# Fitting a minibinder to the sheet edge of a flavodoxin-like protein

An exposed β-strand offers backbone hydrogen bonds to a partner, but that partner must also accommodate the side chains above and below it. On this flavodoxin-like protein from Solobacterium, those are a mixture of tyrosines, aspartates and arginine, with helices on either side. A binder has to cover aromatic rings while leaving the neighbouring charges paired or solvated.

Target sequence: MTVLFINAAFRENSRTNALAQKYLSTLTDDIETVNLGEEDIQPLQKASLEKYCKDSHSHEFSDDMYRYAKQYAKADEIVIAAPFWNFGLPAVLHAYLELVCTQGLTFDLNKAGEYYSLCQAKKLVLILTAGGNVPENDCAISFIRTLCKEFWKIDDVRYYYADGIDLVGAYVNSKLEKVVKQYGNS

Starting 67-residue minibinder: GPEELAEEALEEFEEILGAEVEAAEYEVDDDDDDDEVVVTMTVWVRDPDTGELTIYNFIVIHRRRRR

Predicted starting complex, target first:
């Protein structure tokens, strides 16, 4: 089995990358890594968008820009590490996912106009960290959840995240004490 | 069932951290309209070396296939 690790958590001493490395250490599978801090990924602009649309319409994906979608479709598990920025995902990860979400490579439409998946992955894990709280109506978790449901048809989706990691230890201990009192006899 | 999914997620989390969970609370949402089971957990983990306590959260979503 092949695990595709998409790393958008490439800053020195990234807390998100540290959590991701703990998860990856539990895996015995082969891990292929895409380090987005080292890739030359650009958002689609006028010329690249025109090519992208033409290629997608003709189902001609020989350009090297489609290597990410082809790699993504072949993975058995997807792992994404990203910091939670501005209620959402980093821009470079959105640019990567824009290329990954290529009709004819990771999803397609049947004759009834319904999306179906071209991905092999059965599981996706999104690993996030946030200095403050992640709200219920975030634009990171909900974005990935929608892609898994609508395009990739991945039924096992895990979001492992630590929020409030800039909070002091006294706060964390008091929150634990409340939970223990509530469920202490269970 | 949903309780079994929650326990499996907690066991996976303990593996990830290499540490025993000190406390956990969870909530299960079994949404028949979307054919999904959503387990939301808050987990407290104490670092055995430093004694530092960290809060982790996970959401496990399992969509039921009917075809």
């Amino acid at each position: 089995m092949t695990v595709l690790f998409i790393n958008a958590a490439f800053r020195e001493n990234s807390r998100t990358n540290a959590l991701a490395q703990k998860y990856l250490s539990t895996l015995t599978d082969d891990i292929e890594t895409v380090n987005l801090g080292e890739e030359d990924i650009q958002p689609l602009q006028k010329a690249s968008l025109e090519k992208y649309c033409k290629d997608s319409h003709s189902h001609e994906f020989s350009d090297d820009m489609y290597r990410y979608a082809k790699q993504y479709a072949k993975a058995d598990e997807i792992v994404i590490a990203a910091p939670f920025w501005n209620f959402g995902l980093p821009a470079v990860l959105h640019a990567y996912l824009e290329l990954v979400c290529t009709q004819g490579l990771t999803f397609d439409l049947n004759k009834a106009g319904e999306y179906y998946s071209l991905c092999q992955a059965k599981k996706l894990v999104l690993i996030l960290t946030a200095g403050g709280n992640v709200p219920e109506n975030d634009c990171a978790i909900s974005f990935i959840r929608t892609l898994c449901k609508e395009f990739w048809k991945i039924d096992d989706v895990r979001y492992y995240y630590a929020d409030g990691i800039d909070l002091v230890g006294a706060y964390v201990n008091s929150k634990l004490e409340k939970v223990v009192k509530q469920y202490g006899n269970s | 069932g949903p309780e079994e999914l929650a326990e499996e997620a907690l066991e996976e989390f303990e593996e990830i951290l290499g540490a025993e969970v000190e406390a956990a609370e969870y909530e299960v949402d079994d949404d028949d309209d979307d054919d999904e089971v959503v387990v939301t957990m808050t987990v407290w983990v104490r670092d055995p070396d430093t004694g530092e306590l960290t809060i982790y959260n996970f959401i496990v979503i399992h969509r039921r296939r009917r075809r």

All structures and effects described here come from computation, with no experimental measurement behind them. Initially, the binder's third strand pairs with the target backbone from D155 to Y161, while its helix lies against target K22, Y23 and Y160. Each step edits the best binder so far, called the incumbent.

## Step 1: A24→L, Y26→Q, H62→K

These edits are expected to leave affinity about the same. Binder H62 only grazes target D155, whereas K62 forms a salt bridge with target D156. It also approaches the positive target R158, and binder D34 loses its bridge to target K149, which may offset the gain. Binder L24 brushes target V179 and Y183, and position 26 makes no lasting contact. The starting design remains the incumbent.

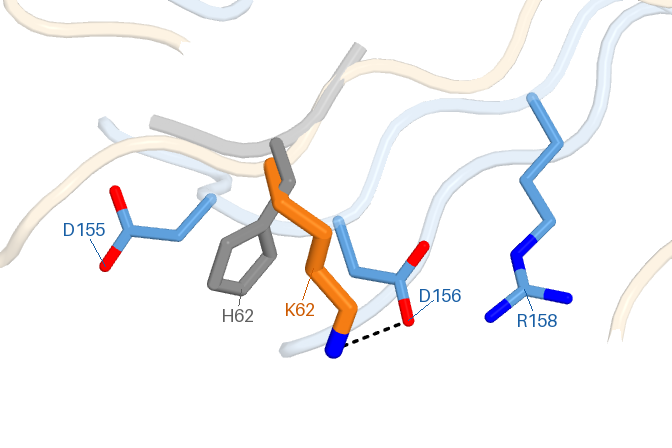
H62→K beside target D155, D156 and R158, with the old side chain gray, the new one orange and target residues blue. Dashes in these pictures mark polar contacts in a single prediction; the discussion ignores those that don't recur across predictions.

## Step 2: E15→K, E25→S, F58→L

This set is expected to enhance affinity greatly, and it becomes the incumbent. Binder K15 rests against target T26, which the glutamate hardly reached. S25 keeps contact with target Y183 but gives up V179.

Binder L58 meets target Y160 as the phenylalanine did, but the helix engages further: F13 reaches target Y160, E12 meets target Y23, and E8 pairs with target R158. The smaller leucine may let the helix settle, although no edit is isolated here.

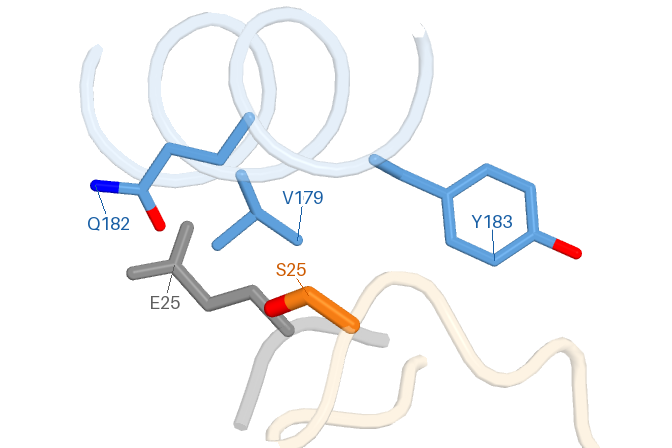
E25→S with target V179, Q182 and Y183.

## Step 3: F13→L, A23→E, E36→L

A large reduction in affinity is expected, so the incumbent stays. Binder L13 scarcely reaches target Y160, which F13 covered. L36 lies against target K149 but cannot replace the salt bridge from E36 to target R145, and binder position 23 stays off the interface. Either the lost aromatic contact or the lost charge pair could be responsible.

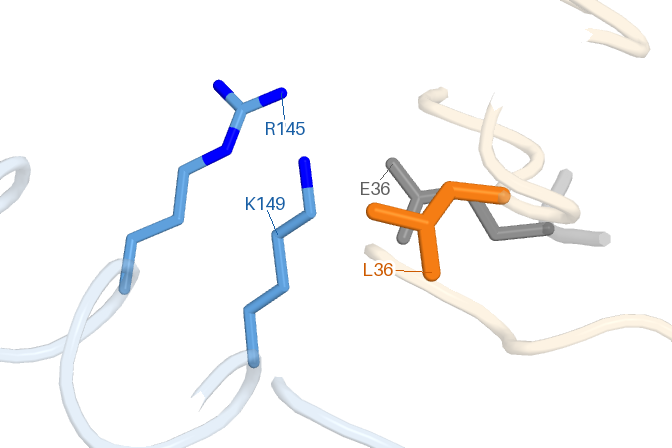
E36→L with target R145 and K149.

## Step 4: K15→E, L58→F, I61→V

Together these are expected to reduce affinity sharply, and none is kept. Binder V61 preserves the isoleucine's contacts with target R145 and Y159 and its backbone bond to V157. The other edits are reversions: E15 draws away from target T26, and while F58 still touches target Y160, binder E12 stops leaning on that ring. This fits the idea that a bulky residue at 58 crowds the helix, without proving it.

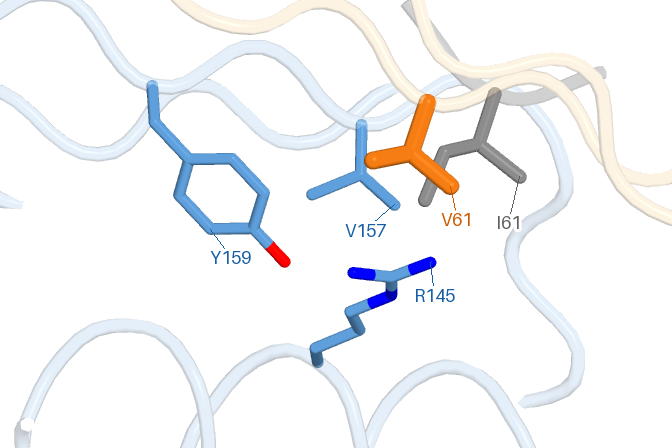
I61→V with target R145, V157 and Y159.

## Step 5: L53→I, R63→I, R65→L

This variant is expected to reduce affinity greatly and is discarded. It has no reliable modelled placement, so only the old contacts can be read. Binder L53 merely skims target L176, but R63 and R65 both lie against target D155, with a backbone bond from R63 and a salt bridge from R65. Hydrophobic replacements would leave that carboxylate without its partner, plausibly loosening this end of the strand.

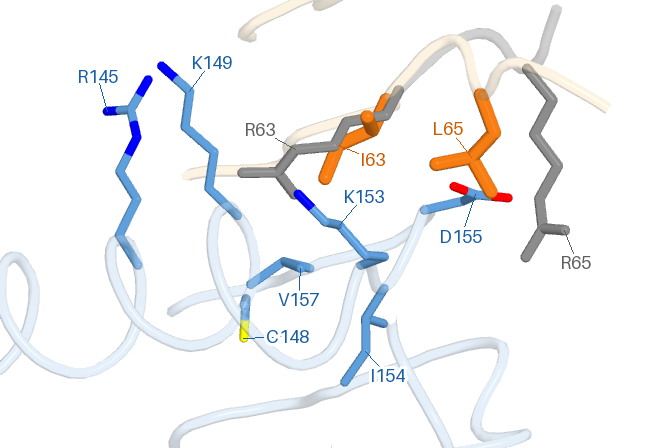
R63→I and R65→L laid onto the earlier design's pose, near target K149, K153, I154 and D155.

## Step 6: A24→L, W44→D, H62→K

The combination is expected to enhance affinity, and all three edits carry forward. Binder L24 makes fuller contact with target V179, and K62 again bridges to target D156, now without close approach to R158. D44 gives up the tryptophan's contact with target V180 and most of that with L176, so the large ring appears dispensable. Step 1 included the other two edits without benefit, which hints at W44→D, but the background has also changed.

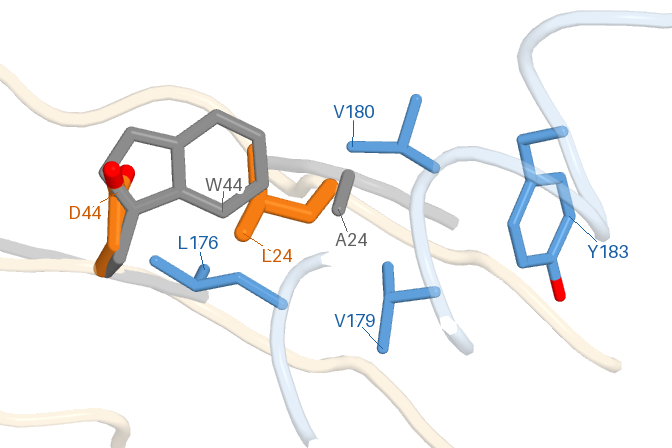
W44→D and A24→L with target L176, V179, V180 and Y183.

## Step 7: E8→Y, Y56→V, I61→Q

Affinity is expected to fall steeply, and the incumbent holds. No trustworthy complex emerges. In the incumbent, E8 pairs with target R158, Y56 covers target L19 and A162, and I61 sits against target R145 and Y159. The edits remove a charge, shrink a ring and put an amide in a hydrophobic contact, and any of these could destabilize the complex.

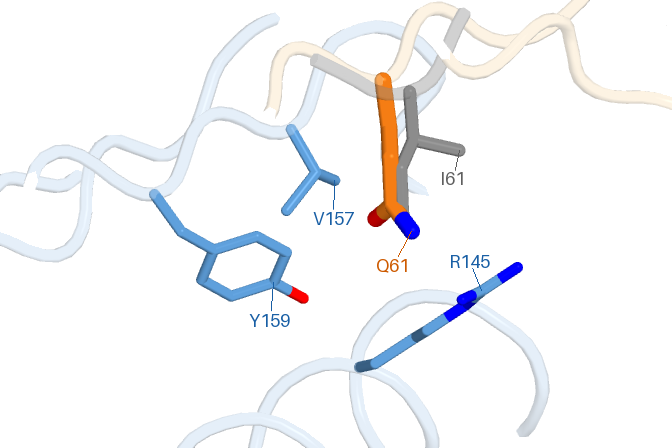
I61→Q laid onto the earlier design's pose, with target R145, V157 and Y159.

## Step 8: L10→I, K15→E, Y26→Q

No appreciable change in affinity is expected, and the edits are not adopted. Binder positions 10 and 26 make no persistent target contact before or after. E15 rests on target T26, which K15 only brushes in this incumbent. Tolerance of this charge reversal suggests that position 15 was not the main driver in steps 2 and 4.

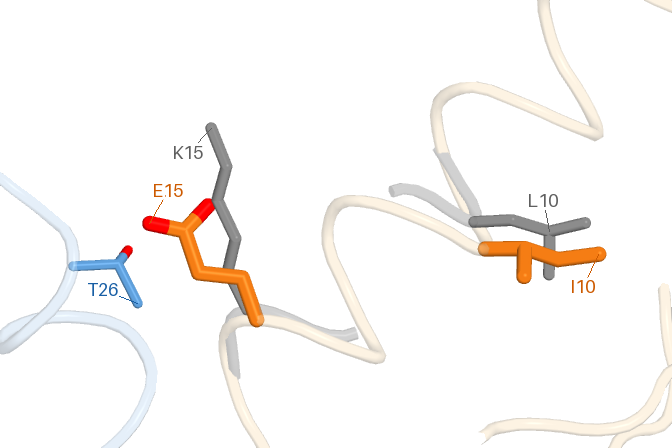
K15→E and L10→I, with target T26.

## Step 9: K15→E, S25→E, Y26→E

These glutamates are expected to reduce affinity severely and are dropped. The variant cannot be placed with confidence, and the old contacts explain little: binder K15 and S25 only graze target T26 and V179, respectively, and binder Y26 has no stable partner. Since K15→E was tolerated in step 8, one possibility is that so much added negative charge strains an already acidic binder.

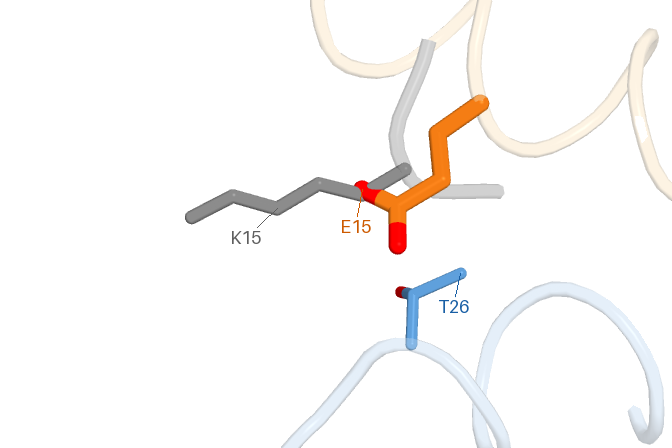
K15→E beside target T26.

## Step 10: L17→M, T40→K, D49→E

These edits are expected to enhance affinity and give a new incumbent. Binder M17 reaches target K22, where leucine made no lasting contact; flexible methionine is well suited to lying along a lysine's hydrocarbon stem. Binder positions 40 and 49 remain off the interface. Methionine offers the visible explanation, though K40 might also help by offsetting the binder's negative charge.

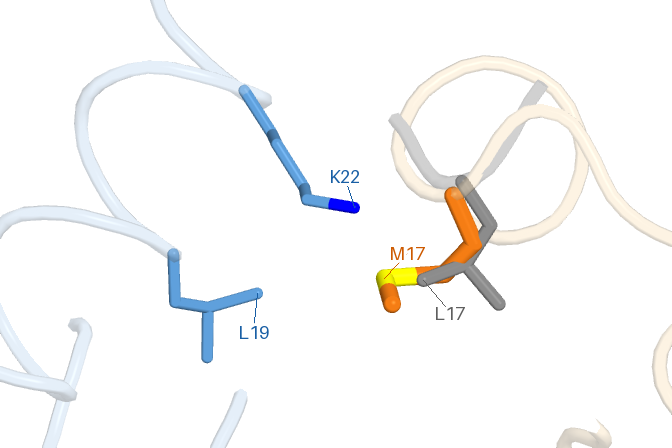
L17→M with target L19 and K22.

## Step 11: M17→F, L24→I, N57→Y

Here a large loss of affinity is expected, leaving the incumbent in place. Binder Y57 keeps the backbone bond to target Y161 but trades the asparagine's hydrogen bond to target D163 for one to K175. F17 touches target L19 as well as K22, and binder position 24 stays out of contact. Binder R63 also approaches the like-charged target K149. The added contact may not repay the lost D163 bond or the cost of fitting larger rings.

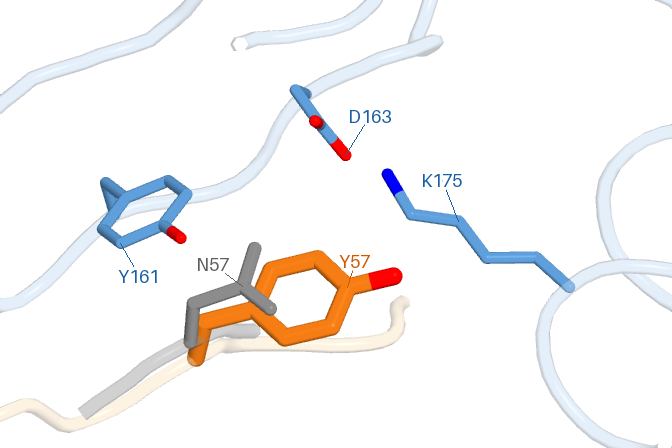
N57→Y with target Y161, D163 and K175.

## Step 12: K15→F, D34→E, I61→F

This set is expected to reduce affinity and is not retained. Binder F15 still meets target T26, while E34 loses the aspartate's faint contact with target K149. F61 keeps its backbone bond and its contact with target R145, but rests on V157 in place of Y159. A rigid ring may fit this spot less well than a branched aliphatic side chain.

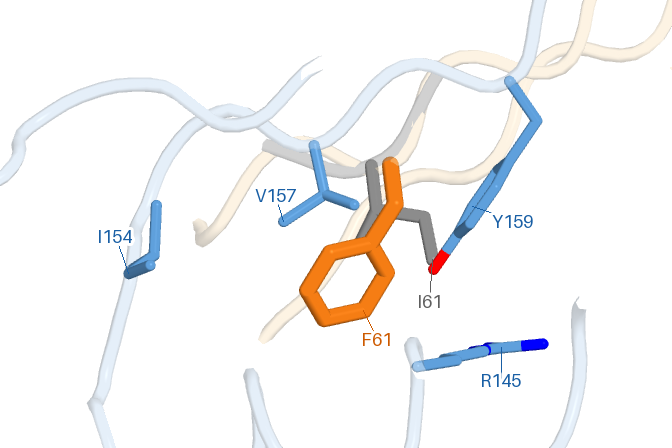
I61→F with target R145, I154, V157 and Y159.

## Step 13: L10→I, I16→V, A23→V

Enhanced affinity is expected, and this variant takes over as incumbent. Binder V16 keeps the contacts with target K22 and Y23 but leaves Y160, while binder F13 gains target L19. Binder positions 10 and 23 have no regular target partner in either form. A subtle repacking of the helix is plausible, but the contacts do not single out a cause.

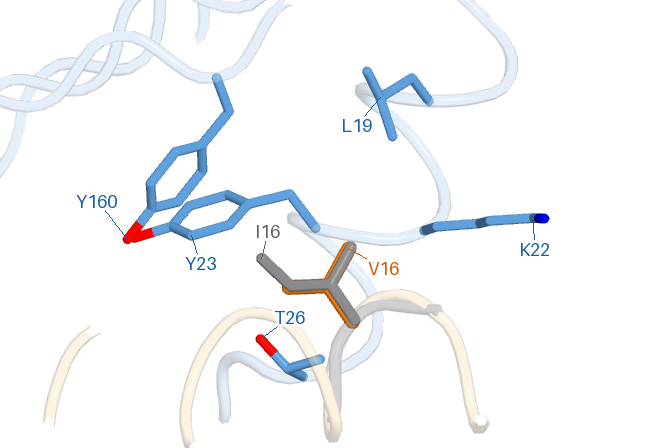
I16→V with target L19, K22, Y23, T26 and Y160.

## Step 14: F13→V, L53→M, V60→A

The edits are expected to reduce affinity greatly, so the incumbent stands. Binder V13 retains target Y160 but no longer spans to L19. A60 only skims target V157 and R158, where valine lay firmly against the arginine, and binder position 53 remains unengaged. Both truncations could matter, and the result echoes step 3, where F13 also shrank.

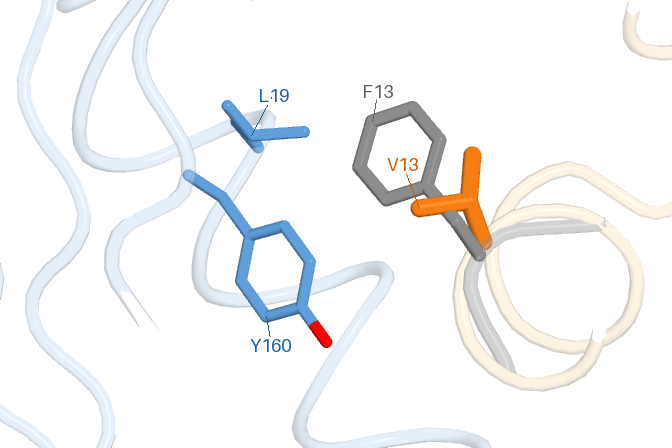
F13→V with target L19 and Y160.

## Step 15: V16→I, I59→V, I61→V

Expected affinity is essentially unchanged, and the incumbent is kept. Binder I16 regains target Y160, V59 keeps target Y159 but loses Y161, and V61 preserves the isoleucine's contacts. The backbone pairing survives. Valine thus appears acceptable on this strand, barring compensation between edits, which makes L58→F the likelier cause of the loss in step 4.

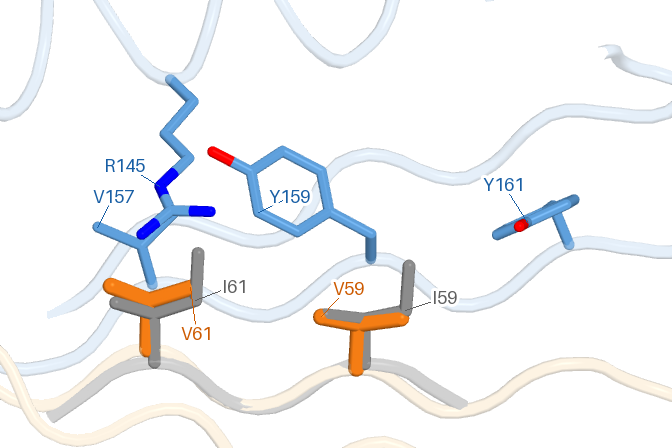
I61→V and I59→V with target R145, V157, Y159 and Y161.

## What this target wants from a binder

The best design comes from step 13 and also carries the edits of steps 2, 6 and 10. Its predicted affinity is far better than that of the start, and its interface is modelled with confidence.

Final sequence: GPEELAEEAIEEFEKVMGAEVEVLSYEVDDDDDDDEVVVKMTVDVRDPETGELTIYNLIVIKRRRRR

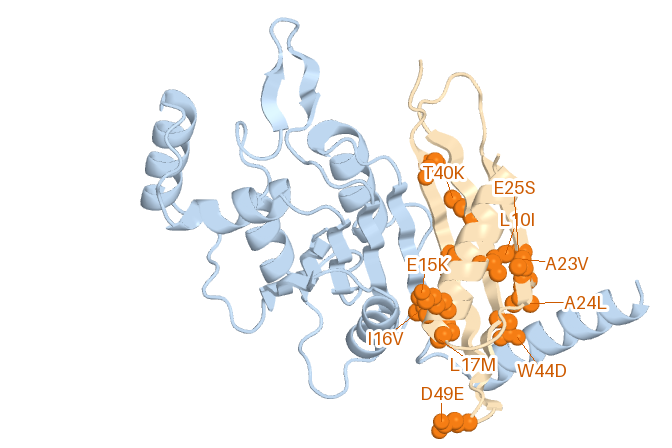
The final complex, with the target pale blue, the binder pale orange and side chains that differ from the start as orange spheres.

The predictions favor a strand paired to the target backbone through binder positions 57, 59, 61 and 63. Side-chain preferences are inferred from grouped edits. They point to asparagine at 57 for target D163, isoleucine or valine at 59 and 61 against target Y159, valine at 60 along target R158, and tyrosine at 56 over target L19 and A162.

Around target Y160, they favor a modest leucine at binder position 58 and a full aromatic ring at 13, with binder V16 and M17 against the neighbouring target helix. Complementary charges complete the interface: binder E8 and E12 for target R158, E12 also for target K123, E36 for target R145, K62 for target D156, and R63 and R65 for target D155.

Predicted affinity suffers in variants that put rings at binder positions 57, 58 or 61, shrink 13, 56 or 60, replace salt-bridging residues with hydrophobic ones, or add several more acids to the binder surface.